# Reading an Interface, One Mutation at a Time

Our target is a phosphopantetheine-binding protein from Streptomyces, and the stretch shown may be a single domain of it. Proteins of this family carry reaction intermediates on a flexible phosphopantetheine arm.

Target sequence: MTHTTDSATQPEPTQEFLGVLREFLPALPAGEEPAPEATLASYGLDSLGSISLMLALEETLDMTFPEERLSAETFRTIGSLWQTVTEIRQAP

The binder is an antibody Fv, a heavy chain (H:) paired with a light chain (L:).

Starting binder: VH: QVQLKQSGAELVRPGASVKLSCKASGYTSNHLVMNWLKKRPGQGLEWIARILPVNGKVYYNENFKDKATLTAEKSSSNVYMQLSSLTSEDSAVYFCARFSADPSDGFVIGLGVWGTGTTVTVSS VL: DIVMTQSQKFMSTSGGDRVSITCKTSQNVGSRVAWFQQKPGQSPKLLIYSASTRHTGVSDRFTGSGSGTEFIFTISYAQSEDLADYFCHQDYSKSWTFGAGTKLELK

Residues are numbered sequentially along each chain, not by an antibody scheme.

The site combines helices and loops. Target Leu48, Ile51, Met54 and Leu55 offer a greasy surface, while target Glu23, Asp46, Glu58, Glu59, Asp62 and Glu67 supply negative charge around it. All structures here are models, and whether a mutation helps, hurts or leaves binding alone was judged by computation, not at the bench. At each step, one mutation is tried on the template, the best design so far.

## 1. H:Y27K

Problem: H:Tyr27, in CDR-H1, hydrogen-bonds to target Asp46. Mutate it to lysine, which puts a positive charge near that acid. What does Y27K do to binding?

Solution: It is predicted to weaken binding severely, so the template stays as it is. The model gives no reliable placement for H:Lys27, so contacts cannot explain the loss. Opposite charges on paper, evidently, do not guarantee a good interface.

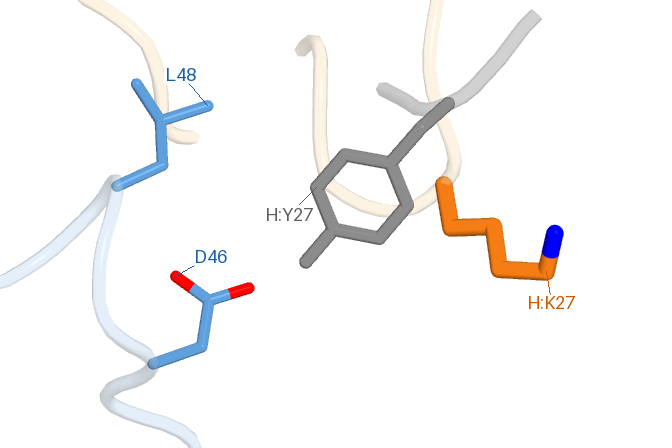
H:Y27K, laid onto the earlier design's pose, near target Asp46 and Leu48, with the old side chain in gray, the new one in orange and target residues in blue. These views use one predicted model apiece and draw its polar contacts as dashes; the text counts only contacts that most of the models share.

## 2. H:F99Q

Problem: H:Phe99, in CDR-H3, rests against target Ile51 and Leu55. Glutamine is polar and has no ring. May I ask you whether the F99Q variant binds the target less or more avidly than the template?

Solution: Far less avidly, by prediction, and the template is kept. Again the new side chain has no trustworthy position. A likely reason is that glutamine cannot replace the greasy aromatic surface facing these two residues.

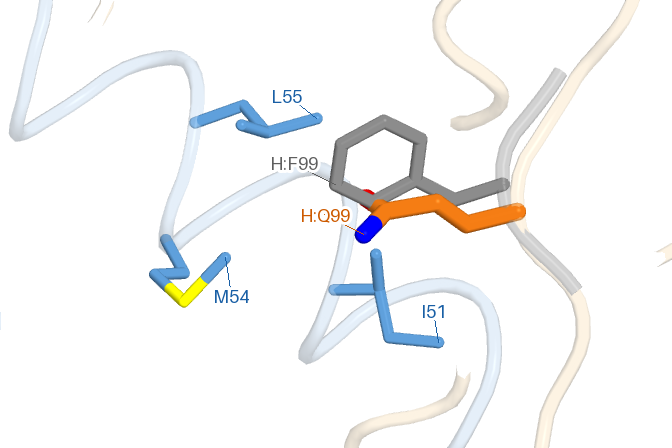
H:F99Q near target Ile51, Met54 and Leu55.

## 3. L:S31G

Problem: L:Ser31, in CDR-L1, makes only slight contact with target Glu67. Glycine removes its side chain altogether. What is the expected affinity change for the S31G variant?

Solution: An increase, and a plain one, so S31G joins the template. The backbone of L:Gly31 now hydrogen-bonds to Glu67, and neighbouring L:Arg32 packs against the same residue. In the heavy chain, the side chain of H:His31 gains a hydrogen bond to the backbone of target Phe24. Perhaps the smaller residue lets the loop sit closer to Glu67.

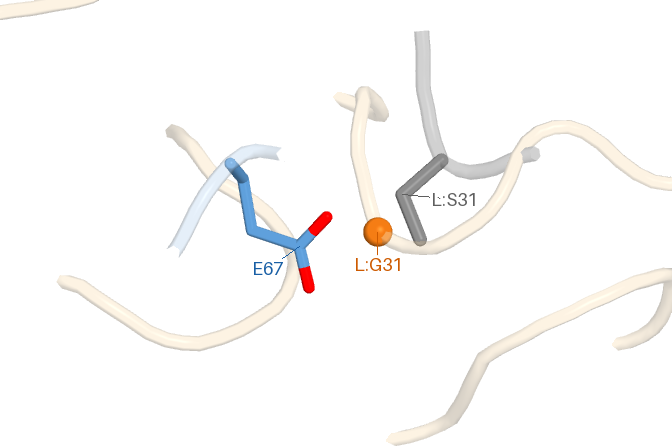
L:S31G near target Glu67.

## 4. H:H31F

Problem: In this template H:His31, in CDR-H1, hydrogen-bonds through its side chain to the backbone of target Phe24, and through its own backbone to target Ser52. It also packs against Phe24, Leu45 and Gly49. Phenylalanine keeps a ring but loses the polar nitrogens. Does H31F compromise binding?

Solution: No, predicted binding is intact, but with no gain the template keeps its histidine. H:Phe31 retains the backbone bond to Ser52 and spreads over more of the target, adding Leu25, Gly44 and Asp46. The wider packing may simply offset the lost side-chain hydrogen bond.

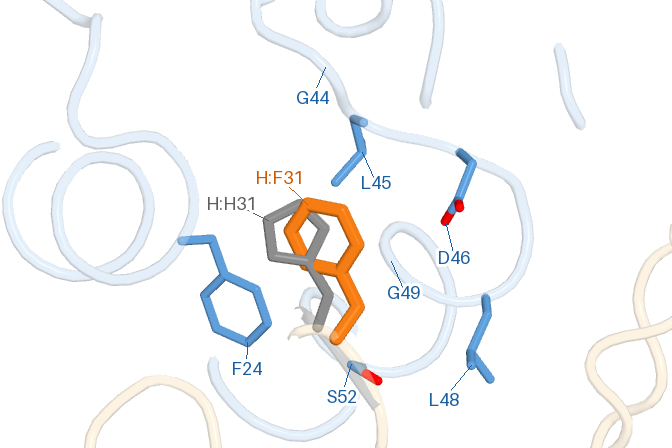
H:H31F near target Phe24, Gly44, Leu45, Asp46, Leu48, Gly49 and Ser52.

## 5. H:V108I

Problem: H:Val108, in CDR-H3, only grazes target Ile51. Isoleucine is slightly larger and just as greasy. Describe how the V108I variant binds the target compared with the template.

Solution: It is predicted to bind just as the template does, and the template is unchanged. H:Ile108 also merely grazes Ile51, so the extra carbon seems to find nothing new to touch.

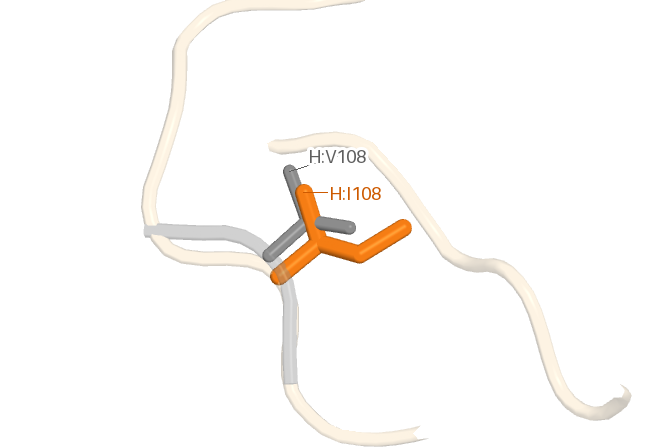
H:V108I, with no target residue close enough to be drawn.

## 6. H:Y27I

Problem: We return to H:Tyr27, which in the current template packs against target Leu48. Isoleucine is greasy but smaller, with neither ring nor hydroxyl. Does Y27I push the affinity up or down?

Solution: Neither direction, it seems from the prediction, and tyrosine remains in the template. H:Ile27 has only a faint contact with Leu48. Isoleucine's uncharged, greasy character may make it easier to accommodate here than lysine.

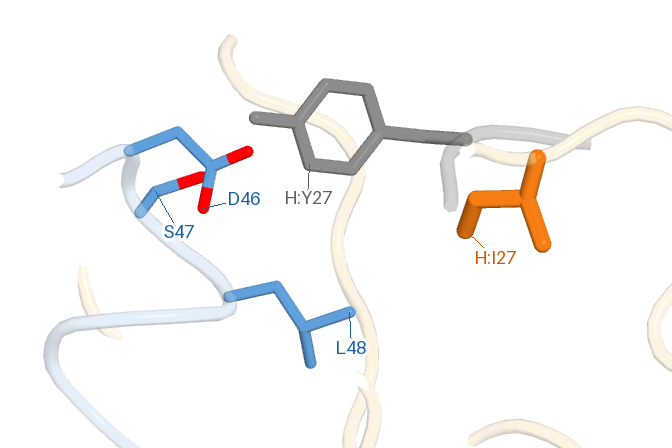
H:Y27I near target Asp46, Ser47 and Leu48.

## 7. H:V33A

Problem: H:Val33, in CDR-H1, packs against target Ser52. Alanine trims the side chain to a single carbon. What does V33A do to binding?

Solution: It is predicted to weaken it, so valine stays in the template. H:Ala33 gains a backbone hydrogen bond to Ser52, and H:Arg50 now packs against target Leu55, but H:His31 lets go of Leu45. The likeliest cost is the greasy surface that valine provided.

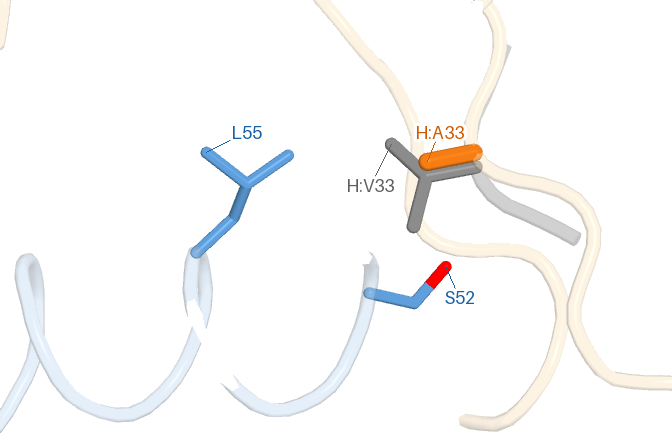
H:V33A near target Ser52 and Leu55.

## 8. H:F107R

Problem: H:Phe107, in CDR-H3, packs against target Ser50, Ile51, Leu70, Ser71 and Phe75. Arginine would give up that aromatic packing for a long, positively charged chain. Does the F107R variant bind less or more avidly than the template?

Solution: More avidly, the model predicts, and F107R enters the template. The side chain of H:Arg107 hydrogen-bonds to the backbone of target Glu67. Elsewhere contacts are traded: H:Val33 reaches Leu55 and H:Leu52 moves from Phe24 to Ala56, while H:Ile109 loses Leu70. Positive charge beside an acidic stretch of target is a plausible reason for the gain.

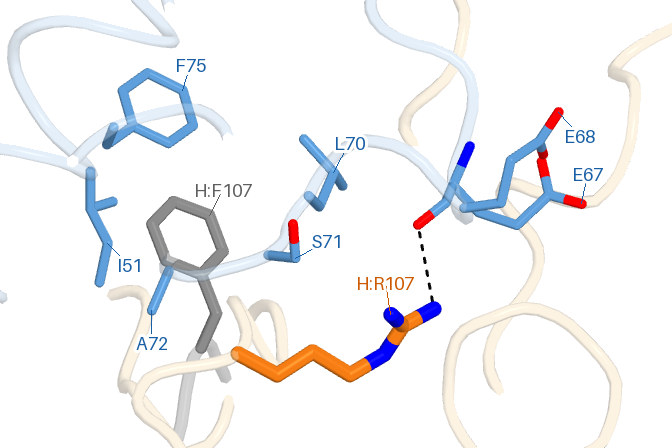
H:F107R near target Ile51, Glu67, Glu68, Leu70, Ser71, Ala72 and Phe75.

## 9. H:S100N

Problem: H:Ser100, in CDR-H3, hardly meets target Ile51. Asparagine is also polar, but bulkier. What is the expected affinity change for the S100N variant?

Solution: A large decrease, so serine stays in the template. H:Asn100 touches Ile51 as lightly as serine did. The visible damage is next door, where H:Val108 loses its packing on Ile51 and its backbone-to-backbone hydrogen bond with target Leu70. The added bulk may disturb the loop.

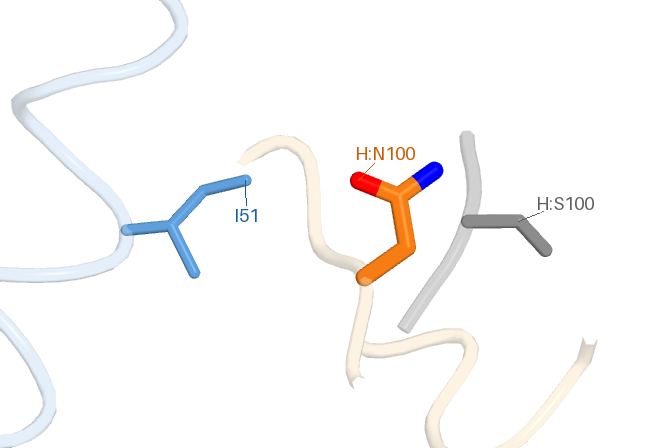
H:S100N near target Ile51, with the old binder laid onto the new pose.

## 10. H:Y59M

Problem: H:Tyr59, in CDR-H2, packs against target Glu59. Methionine is flexible and greasy, with no ring. Does Y59M compromise binding?

Solution: No, binding is predicted to hold steady, and the template does not change. H:Met59 still packs against Glu59. The model also loses the salt bridge from H:Arg50 to Glu59, which the steady result does not explain.

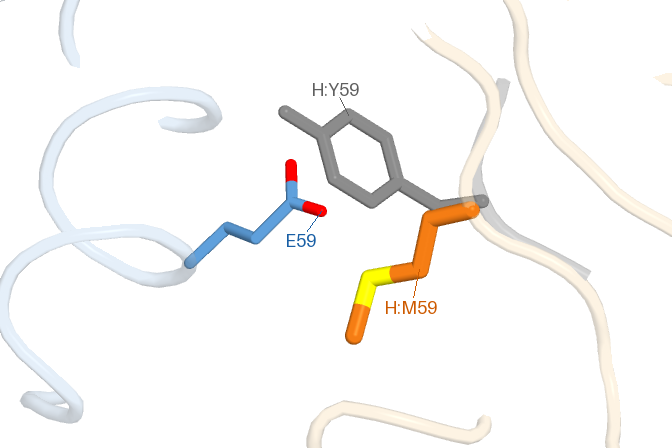
H:Y59M near target Glu59.

## 11. H:F99I

Problem: H:Phe99 now packs against target Ile51, Met54 and Leu55. Isoleucine stays greasy but gives up the ring. How does the F99I variant bind the target compared with the template?

Solution: It is predicted to bind much more weakly, and phenylalanine is retained. H:Ile99 still meets Ile51 and Leu55 but no longer Met54. Greasiness alone seems insufficient; the size of the aromatic ring probably matters too.

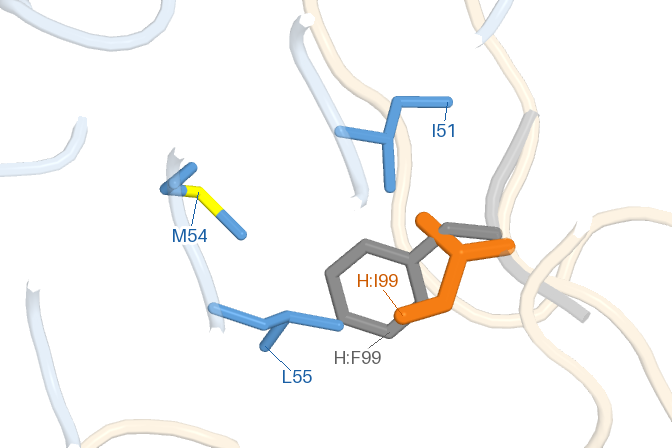
H:F99I near target Ile51, Met54 and Leu55.

## 12. H:H31F

Problem: Here is a mutation we have met before, now on a template carrying H:Arg107. H:His31 packs against target Leu45 and Gly49 and keeps its backbone bond to Ser52, but its side chain no longer bonds to Phe24. Does H31F push the affinity up or down this time?

Solution: Up, by prediction, and H31F joins the template. H:Phe31 holds the earlier contacts and adds packing on Phe24, while H:Tyr27 now packs on Asp46. With no side-chain hydrogen bond to give up, the swap perhaps costs less than before.

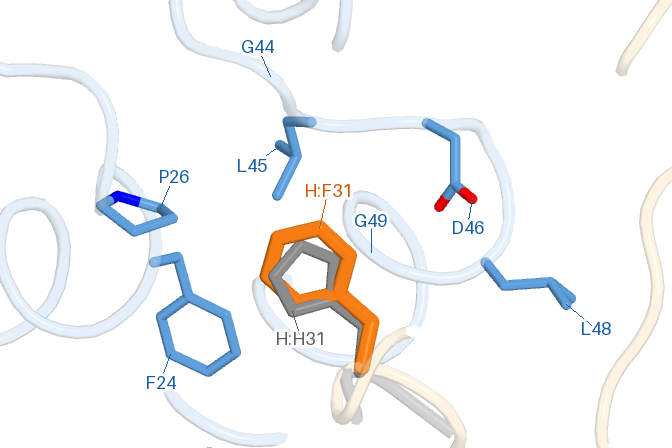
H:H31F near target Phe24, Pro26, Gly44, Leu45, Asp46, Leu48 and Gly49.

## 13. H:Y59R

Problem: H:Tyr59 still packs against target Glu59. Arginine offers that acid an opposite charge. What does Y59R do to binding?

Solution: Nothing notable is predicted, and tyrosine stays in the template. H:Arg59 does form a salt bridge with Glu59. Since H:Arg50 can already pair with that acid, a second positive charge may add little.

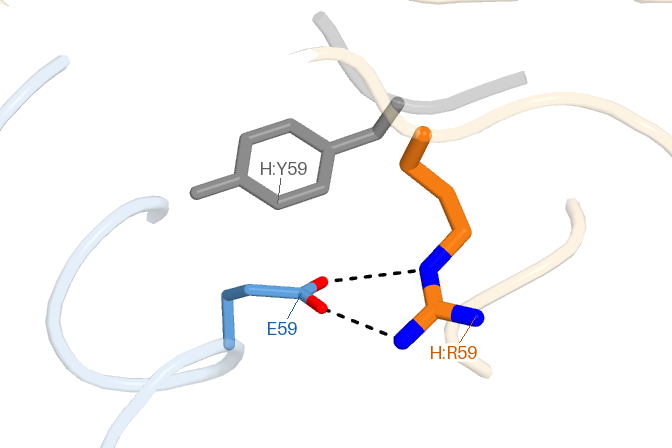
H:Y59R near target Glu59.

## 14. H:G106K

Problem: H:Gly106, in CDR-H3, comes only just within reach of target Ala72. Lysine adds a long, charged chain. Does the G106K variant bind less or more avidly than the template?

Solution: Far less avidly, according to the model, so glycine stays. H:Lys106 packs against Ala72, yet contacts disappear elsewhere: H:Tyr27 with Asp46, H:Leu52 with Ala56 and H:Val54 with Phe24. A long side chain may be too bulky for this spot.

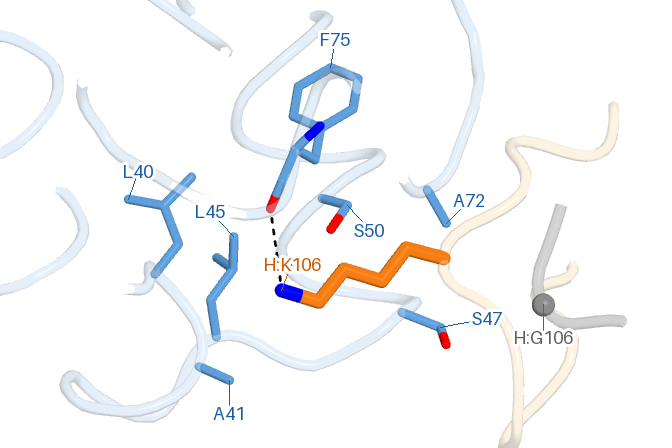
H:G106K near target Leu40, Ala41, Leu45, Ser47, Ser50, Ala72 and Phe75, with the old binder laid onto the new pose.

## 15. H:F99N

Problem: H:Phe99 still packs against target Ile51, Met54 and Leu55. Asparagine is small and polar. What is the expected affinity change for the F99N variant?

Solution: A large decrease, and the template keeps phenylalanine. The side chain of H:Asn99 hydrogen-bonds to the backbone of target Leu48, but only Ile51 is still packed against. One new polar contact probably cannot repay the lost aromatic surface.

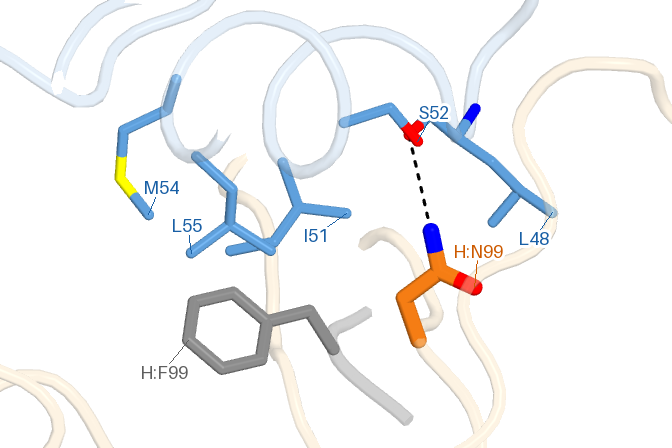
H:F99N near target Leu48, Ile51, Ser52, Met54 and Leu55.

## 16. H:Y27G

Problem: In the current template H:Tyr27 hydrogen-bonds to target Asp46 and packs against Asp46 and Leu48. Glycine has no side chain to offer either. Does Y27G compromise binding?

Solution: Yes, predicted binding is compromised, and tyrosine stays. H:Gly27 makes no lasting contact with the target, though H:Phe31 picks up packing on Asp46. The loss of the whole side chain is the simplest explanation.

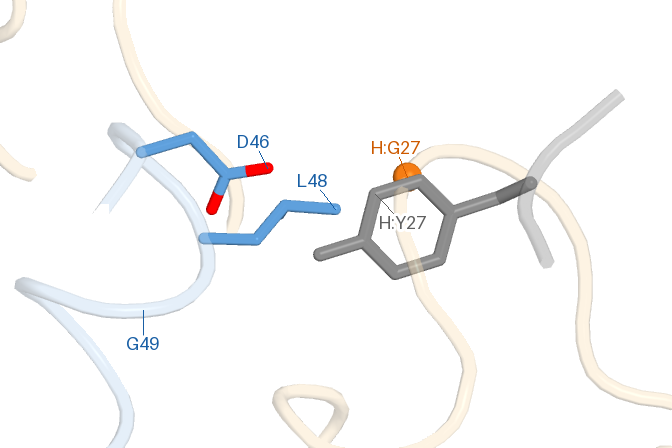
H:Y27G near target Asp46, Leu48 and Gly49.

## What this target wants from a binder

The best design is the template after step 12, carrying L:S31G, H:F107R and H:H31F. It is predicted to bind far better than the starting binder.

Final binder: VH: QVQLKQSGAELVRPGASVKLSCKASGYTSNFLVMNWLKKRPGQGLEWIARILPVNGKVYYNENFKDKATLTAEKSSSNVYMQLSSLTSEDSAVYFCARFSADPSDGRVIGLGVWGTGTTVTVSS VL: DIVMTQSQKFMSTSGGDRVSITCKTSQNVGGRVAWFQQKPGQSPKLLIYSASTRHTGVSDRFTGSGSGTEFIFTISYAQSEDLADYFCHQDYSKSWTFGAGTKLELK

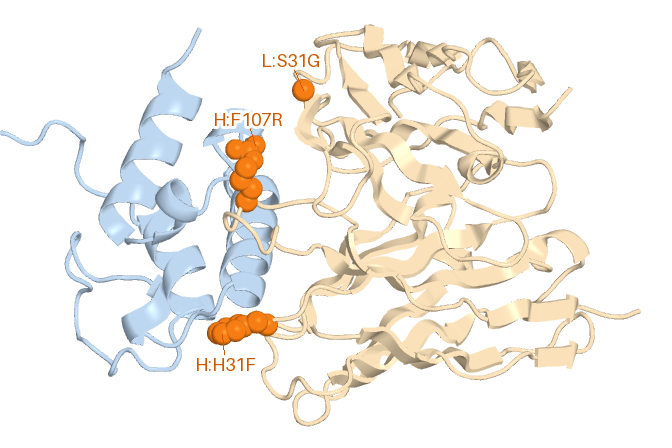
The whole final complex, with the target in pale blue, the binder in pale orange and the side chains that differ from the start as orange spheres.

The predictions favor a large aromatic side chain at H:99, set against target Ile51, Met54 and Leu55; glutamine, isoleucine and asparagine all fail there. They favor valine over alanine at H:33. At H:31, phenylalanine helps once H:Arg107 is present, but was only neutral before.

Around the greasy center, arginine at H:107 and glycine at L:31 both suit the surroundings of target Glu67. Yet positive charge is no universal remedy: lysine at H:27 is strongly disfavored, and arginine at H:59 gains nothing. H:27 is best left as tyrosine, although isoleucine was tolerated in an earlier template.

H:59 and H:108 tolerate the changes tried. Avoid added bulk at H:100 and H:106, where the single replacement tested at each is predicted to be very costly despite the original residue's slight contact with the target. A residue can matter for its loop as well as for what it touches.